# Binding the strand edge of PilT

The binder covers an exposed strand of the bacterial twitching motility protein PilT, together with the neighbouring strand and loops. It is an 85-residue minibinder whose third strand pairs with that edge while its second helix lies alongside.

Target sequence: MQLSFVLQAVITQSLLPRIGGGRVPAVEVMVVTPAIRALIREDKVHQIYSAIQAGGKYGMQTMNMSLASLYLKRLITIEDAMRRSPDPNELSELIARQQMQAPARKGF

Starting binder: SNMRIEVEITTKKGTRHYEADREEIEELKREARGEIPEEEEGEERRELLLPAVARKLQERIREEEEDLESLRIDVFLDDDDDDDQ

Predicted complex (target, then binder):
């Protein structure tokens, strides 16, 4: 019997060169909640990205959030992060935000 | 409800697609359930299960594919909320 199947989750992974050798995954996770499904029906792409950013309890993250995390952990270069980013301007903003909010250590 | 999982794998040789078979899906579900808080039930548990299943599959593929470049996993459920309807 053919049933109507509805997309419920998407994981997208891209492997990037790791500083020091090897590779490391950048991962986007989207769970299609009722709220996100409504946004997809209405073709409201920017609101979908915001909903993913707010969906941490479901393990959701955008590609840019993952890339920013890897860069800030010094696992990938900024050049490789920007090359793989679907929106490099947003990635730059995320990195800047995270650096301003990070606990202070030796700032030099 | 029935789950369908489609996978797109890109390696140096190119991109291929496959669909996980039922046995693989049930094994992934079993493994993924261990990551979900025991007290969650209903739609919340189902919503947490989906990314956990996909993440377990991602881990397997990453271990099996030495030439992996990128990976996409799409998880689908049937349209019914309830197996009894």
């Amino acid at each position: 019997m053919q049933l109507s199947f509805v997309l419920q989750a998407v994981i997208t992974q891209s492997l990037l060169p790791r500083i020091g050798g090897g590779r490391v995954p950048a991962v986007e996770v989207m769970v299609v909640t009722p709220a996100i499904r409504a946004l997809i029906r209405e073709d409201k792409v920017h609101q979908i990205y915001s909903a993913i950013q707010a969906g941490g309890k479901y393990g959701m993250q955008t590609m840019n959030m993952s890339l920013a995390s890897l860069y800030l952990k010094r696992l990938i270069t900024i050049e490789d992060a920007m090359r793989r980013s679907p929106d490099p301007n947003e990635l730059s903003e995320l990195i800047a935000r995270q650096q301003m909010q990070a606990p202070a250590r030796k700032g030099f | 409800s029935n789950m369908r999982i489609e996978v797109e794998i890109t390696t140096k040789k190119g991109t291929r697609h496959y669909e996980a078979d039922r046995e693989e899906i049930e094994e992934l579900k079993r493994e993924a359930r261990g990551e979900i808080p025991e007290e969650e039930e209903g739609e919340e548990r189902r919503e947490l299960l989906l990314p956990a299943v996909a993440r377990k599959l991602q881990e397997r593929i990453r271990e099996e594919e030495e030439d992996l470049e990128s990976l996409r996993i799409d998880v689908f459920l049937d349209d019914d909320d309830d197996d009894d309807q």

All structures and binding outcomes here are computed predictions, with no measurements behind them. Each mutant is built from, and compared with, the incumbent, meaning the best design so far. Residues belong to the binder unless assigned to the target.

## Mutant 1

Problem: Loop residue Asp79 makes a backbone hydrogen bond with target Ser4 and rests against target Val6. Evaluate p.Asp79His: is the predicted binding better, worse or equivalent?

Solution: Equivalent, so the incumbent stays. Histidine keeps both interactions, suggesting that the negative charge is dispensable.

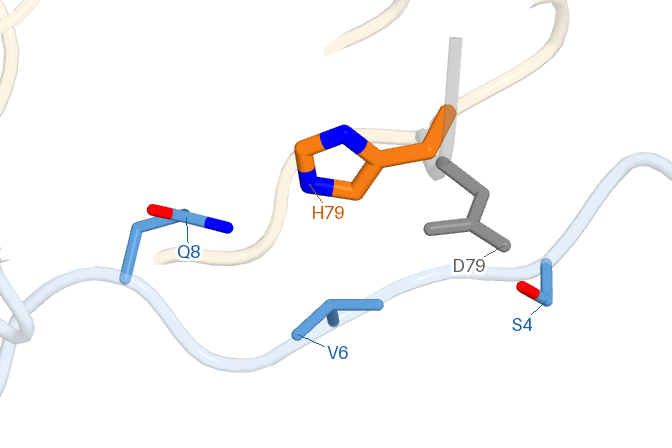
Substitution p.Asp79His beside target Ser4, Val6 and Gln8, with the old side chain gray, the new one orange and target residues blue. Each close-up shows one of several predicted models, with close polar atoms joined by dashes; only those that persist from model to model count as bonds in the text.

## Mutant 2

Problem: Evaluate how p.Asp79Ala, which trims the same side chain beside target Val6, affects predicted binding.

Solution: It probably matches the incumbent and is set aside. Alanine loses the Val6 contact but still bonds to target Ser4, an interaction that needs only backbone.

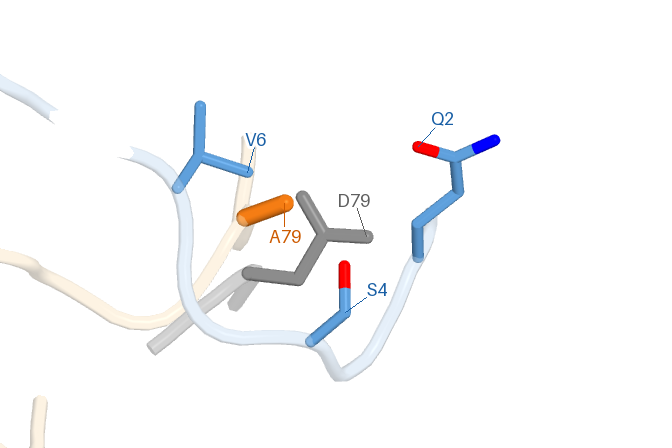
Substitution p.Asp79Ala with target Gln2, Ser4 and Val6.

## Mutant 3

Problem: Phe76, in the third strand, lies against target Phe5, Val6 and Leu7. Is p.Phe76Tyr predicted to bind less well than the incumbent?

Solution: No, comparable binding is predicted, and the incumbent stands. Tyrosine covers the same hydrophobic patch, its hydroxyl apparently adding little.

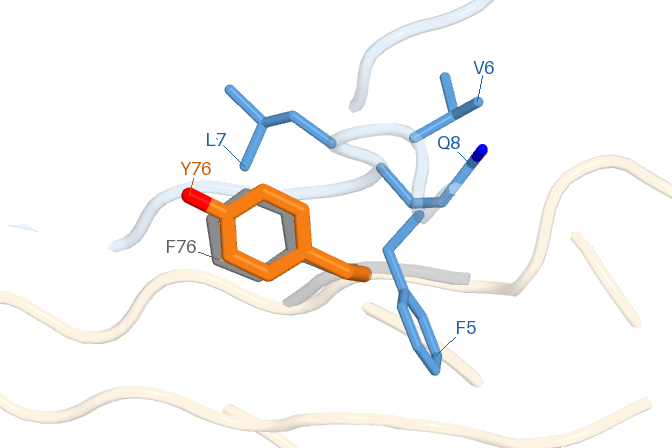
Substitution p.Phe76Tyr with target Phe5, Val6, Leu7 and Gln8.

## Mutant 4

Problem: First-strand Arg4 leans on target Phe5. Loop residue Leu68 touches target Leu15 and hydrogen-bonds through its backbone to target Arg23. Evaluate p.Arg4Tyr with p.Leu68Ala: better, worse or equivalent?

Solution: Equivalent by prediction, so neither is kept. Tyr4 still meets target Phe5, though Asn2 no longer does, and Ala68 only grazes target Leu15. The lost contacts may be peripheral.

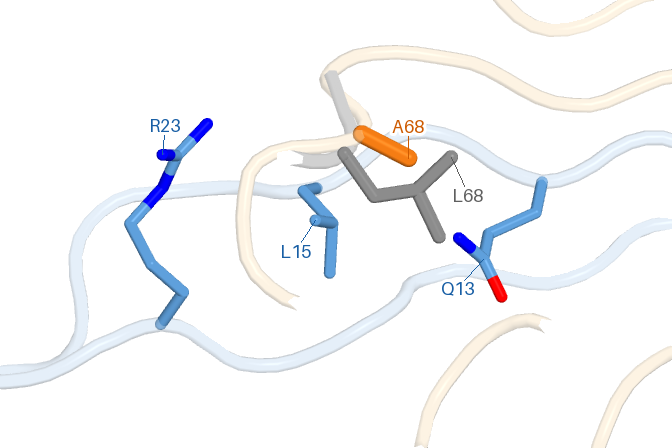
Substitution p.Leu68Ala with target Gln13, Leu15 and Arg23.

## Mutant 5

Problem: Third-strand Leu77 pairs its backbone with target Val6 and contacts target Gln8. Evaluate how p.Leu77Gln affects predicted binding.

Solution: It probably matches the incumbent, which stays. Glutamine merely brushes target Val6, so this end of the pairing seems able to loosen at little cost.

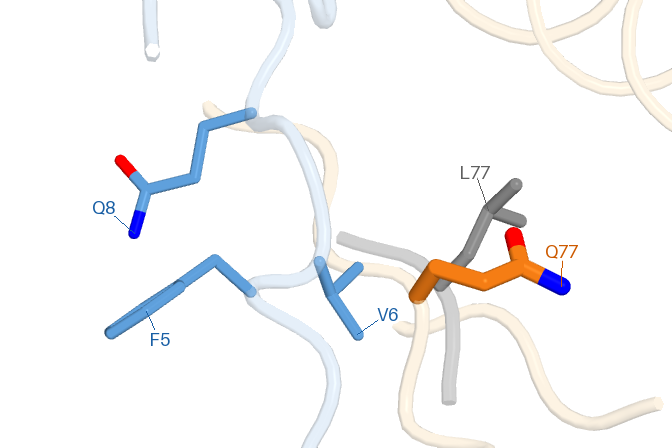
Substitution p.Leu77Gln with target Phe5, Val6 and Gln8.

## Mutant 6

Problem: Third-strand Glu69 pairs its backbone with target Leu15, and loop residue Asp78 touches target Leu3 and Phe5. Would one anticipate a drop in predicted binding from p.Glu69Leu with p.Asp78Ala?

Solution: No, comparable binding is expected, and neither is adopted. Leu69 keeps the pairing and Ala78 still reaches target Phe5, so neither acidic group looks essential.

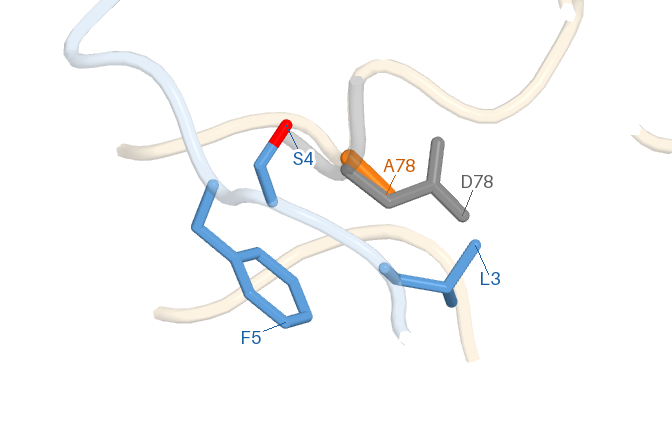
Substitution p.Asp78Ala with target Leu3, Ser4 and Phe5.

## Mutant 7

Problem: Glu47, in the second helix, lies against target Tyr58 and hydrogen-bonds to it. Evaluate p.Glu47His: better, worse or equivalent?

Solution: A far better binder is predicted, and it becomes the incumbent. Histidine gives up the hydrogen bond but contacts target Val31, Thr33 and Tyr58, while Glu44 also settles against that tyrosine. A flat, largely uncharged ring plausibly suits this partly nonpolar patch better than a carboxylate.

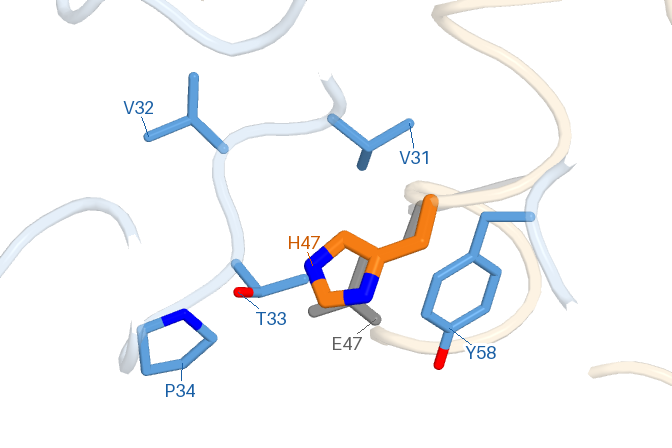
Substitution p.Glu47His with target Val31, Val32, Thr33, Pro34 and Tyr58.

## Mutant 8

Problem: First-strand Met3 grazes target Phe5, and His47 spans target Val31, Thr33 and Tyr58. Evaluate how p.Met3Ile with p.His47Val affects predicted binding.

Solution: It probably falls far below the incumbent and is dropped. Ile3 has no stable target contact, and Val47 reaches only target Tyr58. Valine may be too short to cover the patch, although either substitution could contribute.

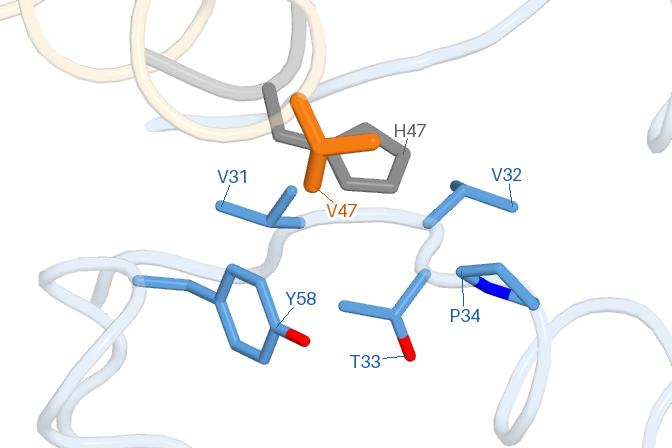
Substitution p.His47Val with target Val31, Val32, Thr33, Pro34 and Tyr58.

## Mutant 9

Problem: Ile73, midway along the third strand, pairs its backbone with target Ile11. Is p.Ile73Thr predicted to bind less well than the incumbent?

Solution: No; better binding is predicted, and this mutant takes over. The pairing persists, and Gln58 gains a hydrogen bond to the backbone of target Ile11. Threonine keeps a strand-friendly branched shape, and its smaller size may let the helix residue approach.

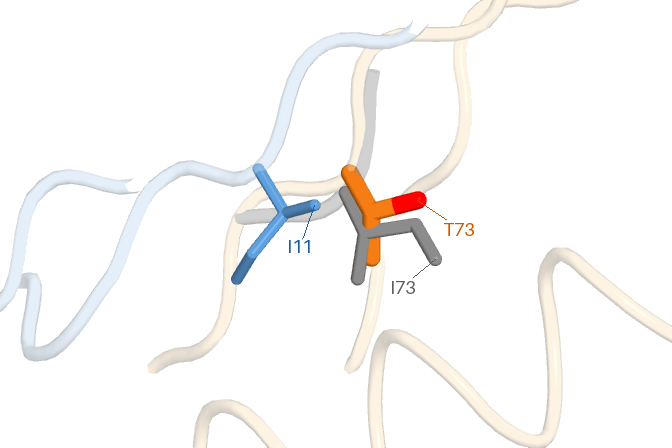
Substitution p.Ile73Thr with target Ile11.

## Mutant 10

Problem: Third-strand Arg72 lies against target Val10, while Asp83 in the tail grazes target Met1. Evaluate p.Arg72Ala with p.Asp83Arg: better, worse or equivalent?

Solution: A far worse binder is predicted, and the incumbent stays. The model cannot place this mutant reliably. Losing arginine's long aliphatic stem over target Val10 may matter, but the charge reversal in the tail cannot be excluded.

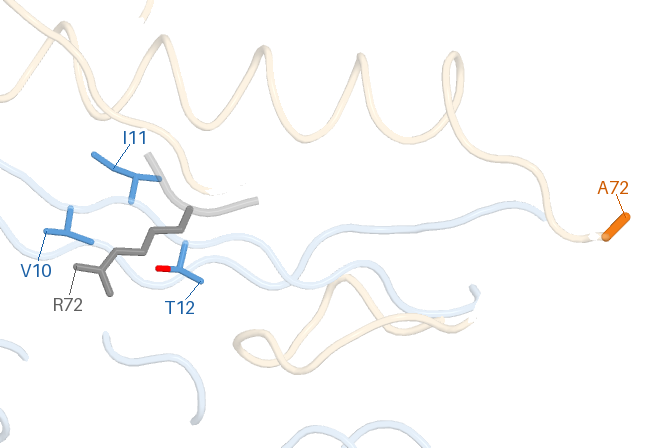
Substitution p.Arg72Ala, overlaid on the incumbent's pose, with target Val10, Ile11 and Thr12.

## Mutant 11

Problem: Third-strand Val75 pairs its backbone with target Gln8 and Ala9 and nestles against the alanine. Evaluate how p.Val75Thr affects predicted binding.

Solution: It probably underperforms the incumbent by a wide margin and is discarded. The binder docks differently, leaving Thr75 without a lasting target contact. Since the two side chains have similar shapes, the likely cost is a hydroxyl in a nonpolar spot.

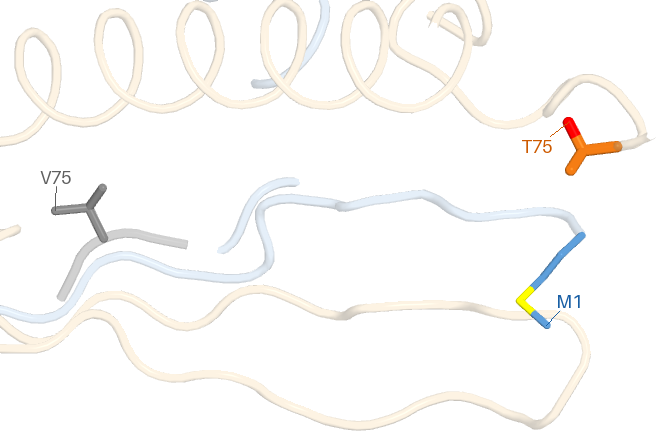
Substitution p.Val75Thr with target Met1, the incumbent overlaid on the mutant's pose.

## Mutant 12

Problem: Second-helix Pro51 lightly touches target Ile11, Val29 and Val31, and Leu68 contacts target Leu15. Would one anticipate a drop in predicted binding from p.Pro51Val with p.Leu68Gly?

Solution: No, comparable binding is expected, so the incumbent remains. Val51 meets target Val29, Arg55 reaches target Val27, and Gly68 trades the contact with target Leu15 for a backbone hydrogen bond to target Arg23. Gains and losses may cancel.

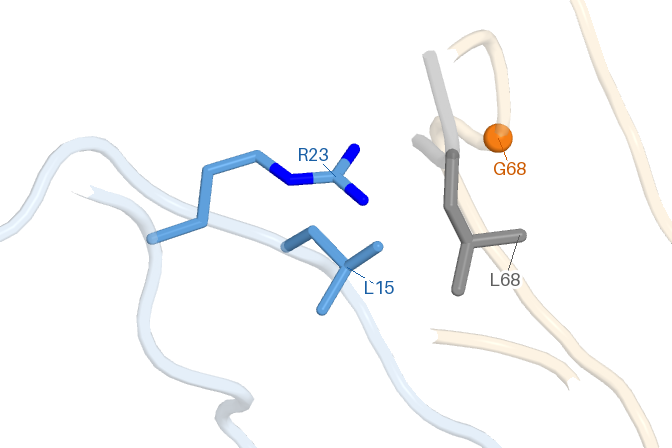
Substitution p.Leu68Gly with target Leu15 and Arg23.

## Mutant 13

Problem: Arg4 rests on target Phe5. Second-helix Glu44 forms a salt bridge with target Lys57 and both touches and hydrogen-bonds to target Tyr58. Evaluate p.Arg4Gln with p.Glu44Gln: better, worse or equivalent?

Solution: Far worse by prediction, so both are dropped. The binder shifts: Gln4 only grazes target Ile11, Gln44 has no stable target contact, and Gln58 and Arg62 lose their hydrogen bonds to target Gln13. Neutral glutamine cannot form the salt bridge, but either substitution could be responsible.

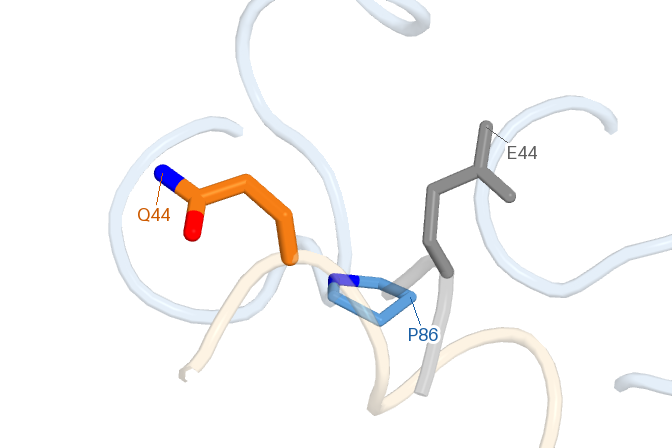
Substitution p.Glu44Gln with target Pro86, the incumbent overlaid on the mutant's pose.

## Mutant 14

Problem: Evaluate how p.Arg4Phe alone, replacing the arginine against target Phe5, affects predicted binding.

Solution: It probably underperforms the incumbent badly and is not kept. No dependable docking emerges. Tyrosine was tolerated here in an earlier design, alongside p.Leu68Ala, so aromatic bulk alone is an unlikely cause; the contacts leave this result unexplained.

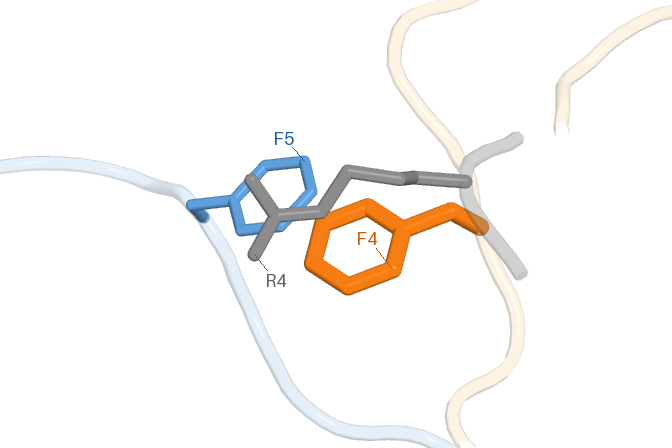
Substitution p.Arg4Phe, overlaid on the incumbent's pose, with target Phe5.

## Mutant 15

Problem: Third-strand Leu71 pairs its backbone with target Gln13. Is p.Leu71Tyr predicted to bind less well than the incumbent?

Solution: Yes, it is predicted to bind much less well, and the incumbent holds. Tyrosine keeps the pairing, adds a hydrogen bond to target Gln13 and touches target Gln13 and Leu15. These gains do not explain the decline; perhaps the larger ring crowds the binder's own fold.

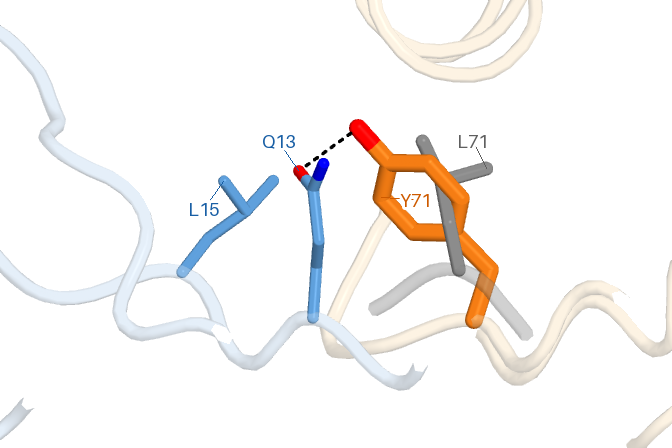
Substitution p.Leu71Tyr with target Gln13 and Leu15.

## Mutant 16

Problem: Second-helix Arg62 hydrogen-bonds to target Gln13 and contacts target Leu15, while terminal Gln85 touches target Met1. Evaluate p.Arg62Asn with p.Gln85His: better, worse or equivalent?

Solution: A better binder is predicted, and both substitutions are kept. Asn62 retains arginine's contacts and adds a backbone hydrogen bond to target Arg23, while His85 has no stable target contact. Pro51 settles onto target Ile11 and Val29, and Leu71 onto target Gln13, though Gln58 loses its hydrogen bond to that glutamine. Removing a positive charge near target Arg23 may help, but neither substitution is tested alone.

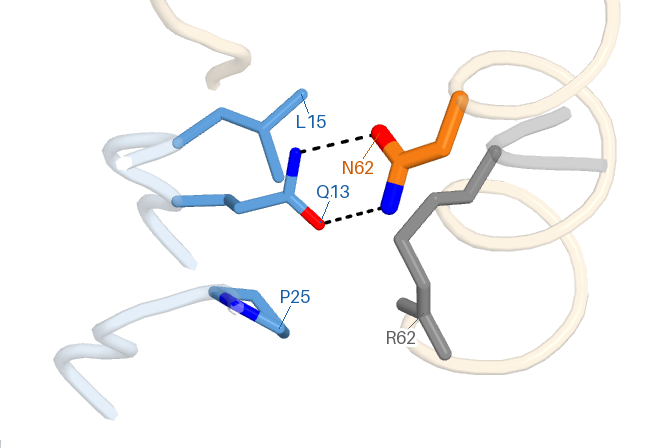
Substitution p.Arg62Asn with target Gln13, Leu15 and Pro25.

## What this target wants

The best design carries p.Glu47His, p.Ile73Thr, p.Arg62Asn and p.Gln85His, and is predicted to bind far better than the start, with a confidently modelled interface.

Final binder: SNMRIEVEITTKKGTRHYEADREEIEELKREARGEIPEEEEGEERRHLLLPAVARKLQERINEEEEDLESLRTDVFLDDDDDDDH

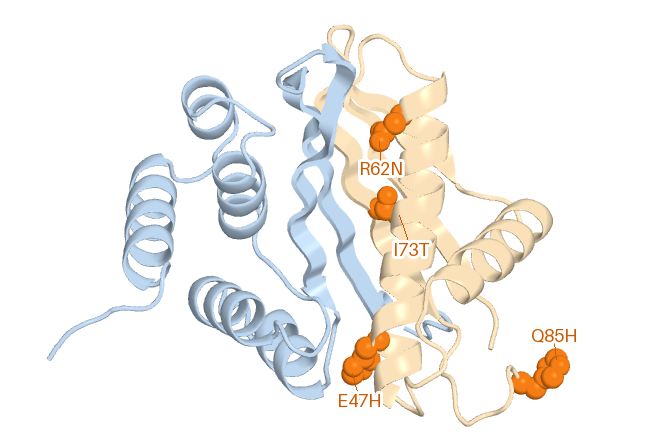
The final complex, with the target pale blue, the binder pale orange and side chains that differ from the start as orange spheres.

The predictions favor a binder strand, residues 69 to 77, paired along the target from Leu15 to Val6. They prefer leucine over tyrosine at 71, threonine over isoleucine at 73 and nonpolar valine at 75, and accept either phenylalanine or tyrosine at 76. Positions 68, 69 and 77 to 79 appear forgiving.

On the helix, they favor histidine at 47 against target Val31 and Tyr58, and glutamine at 58 bonding to the backbone of target Ile11. Asparagine at 62 also looks suitable, with the caution that it arrives in a pair.

They argue for retaining Arg4 beside target Phe5 and, less certainly, Glu44 and Arg72. The clearest substitutions to avoid are p.Arg4Phe, p.Leu71Tyr and p.Val75Thr, each enough alone to weaken predicted binding sharply.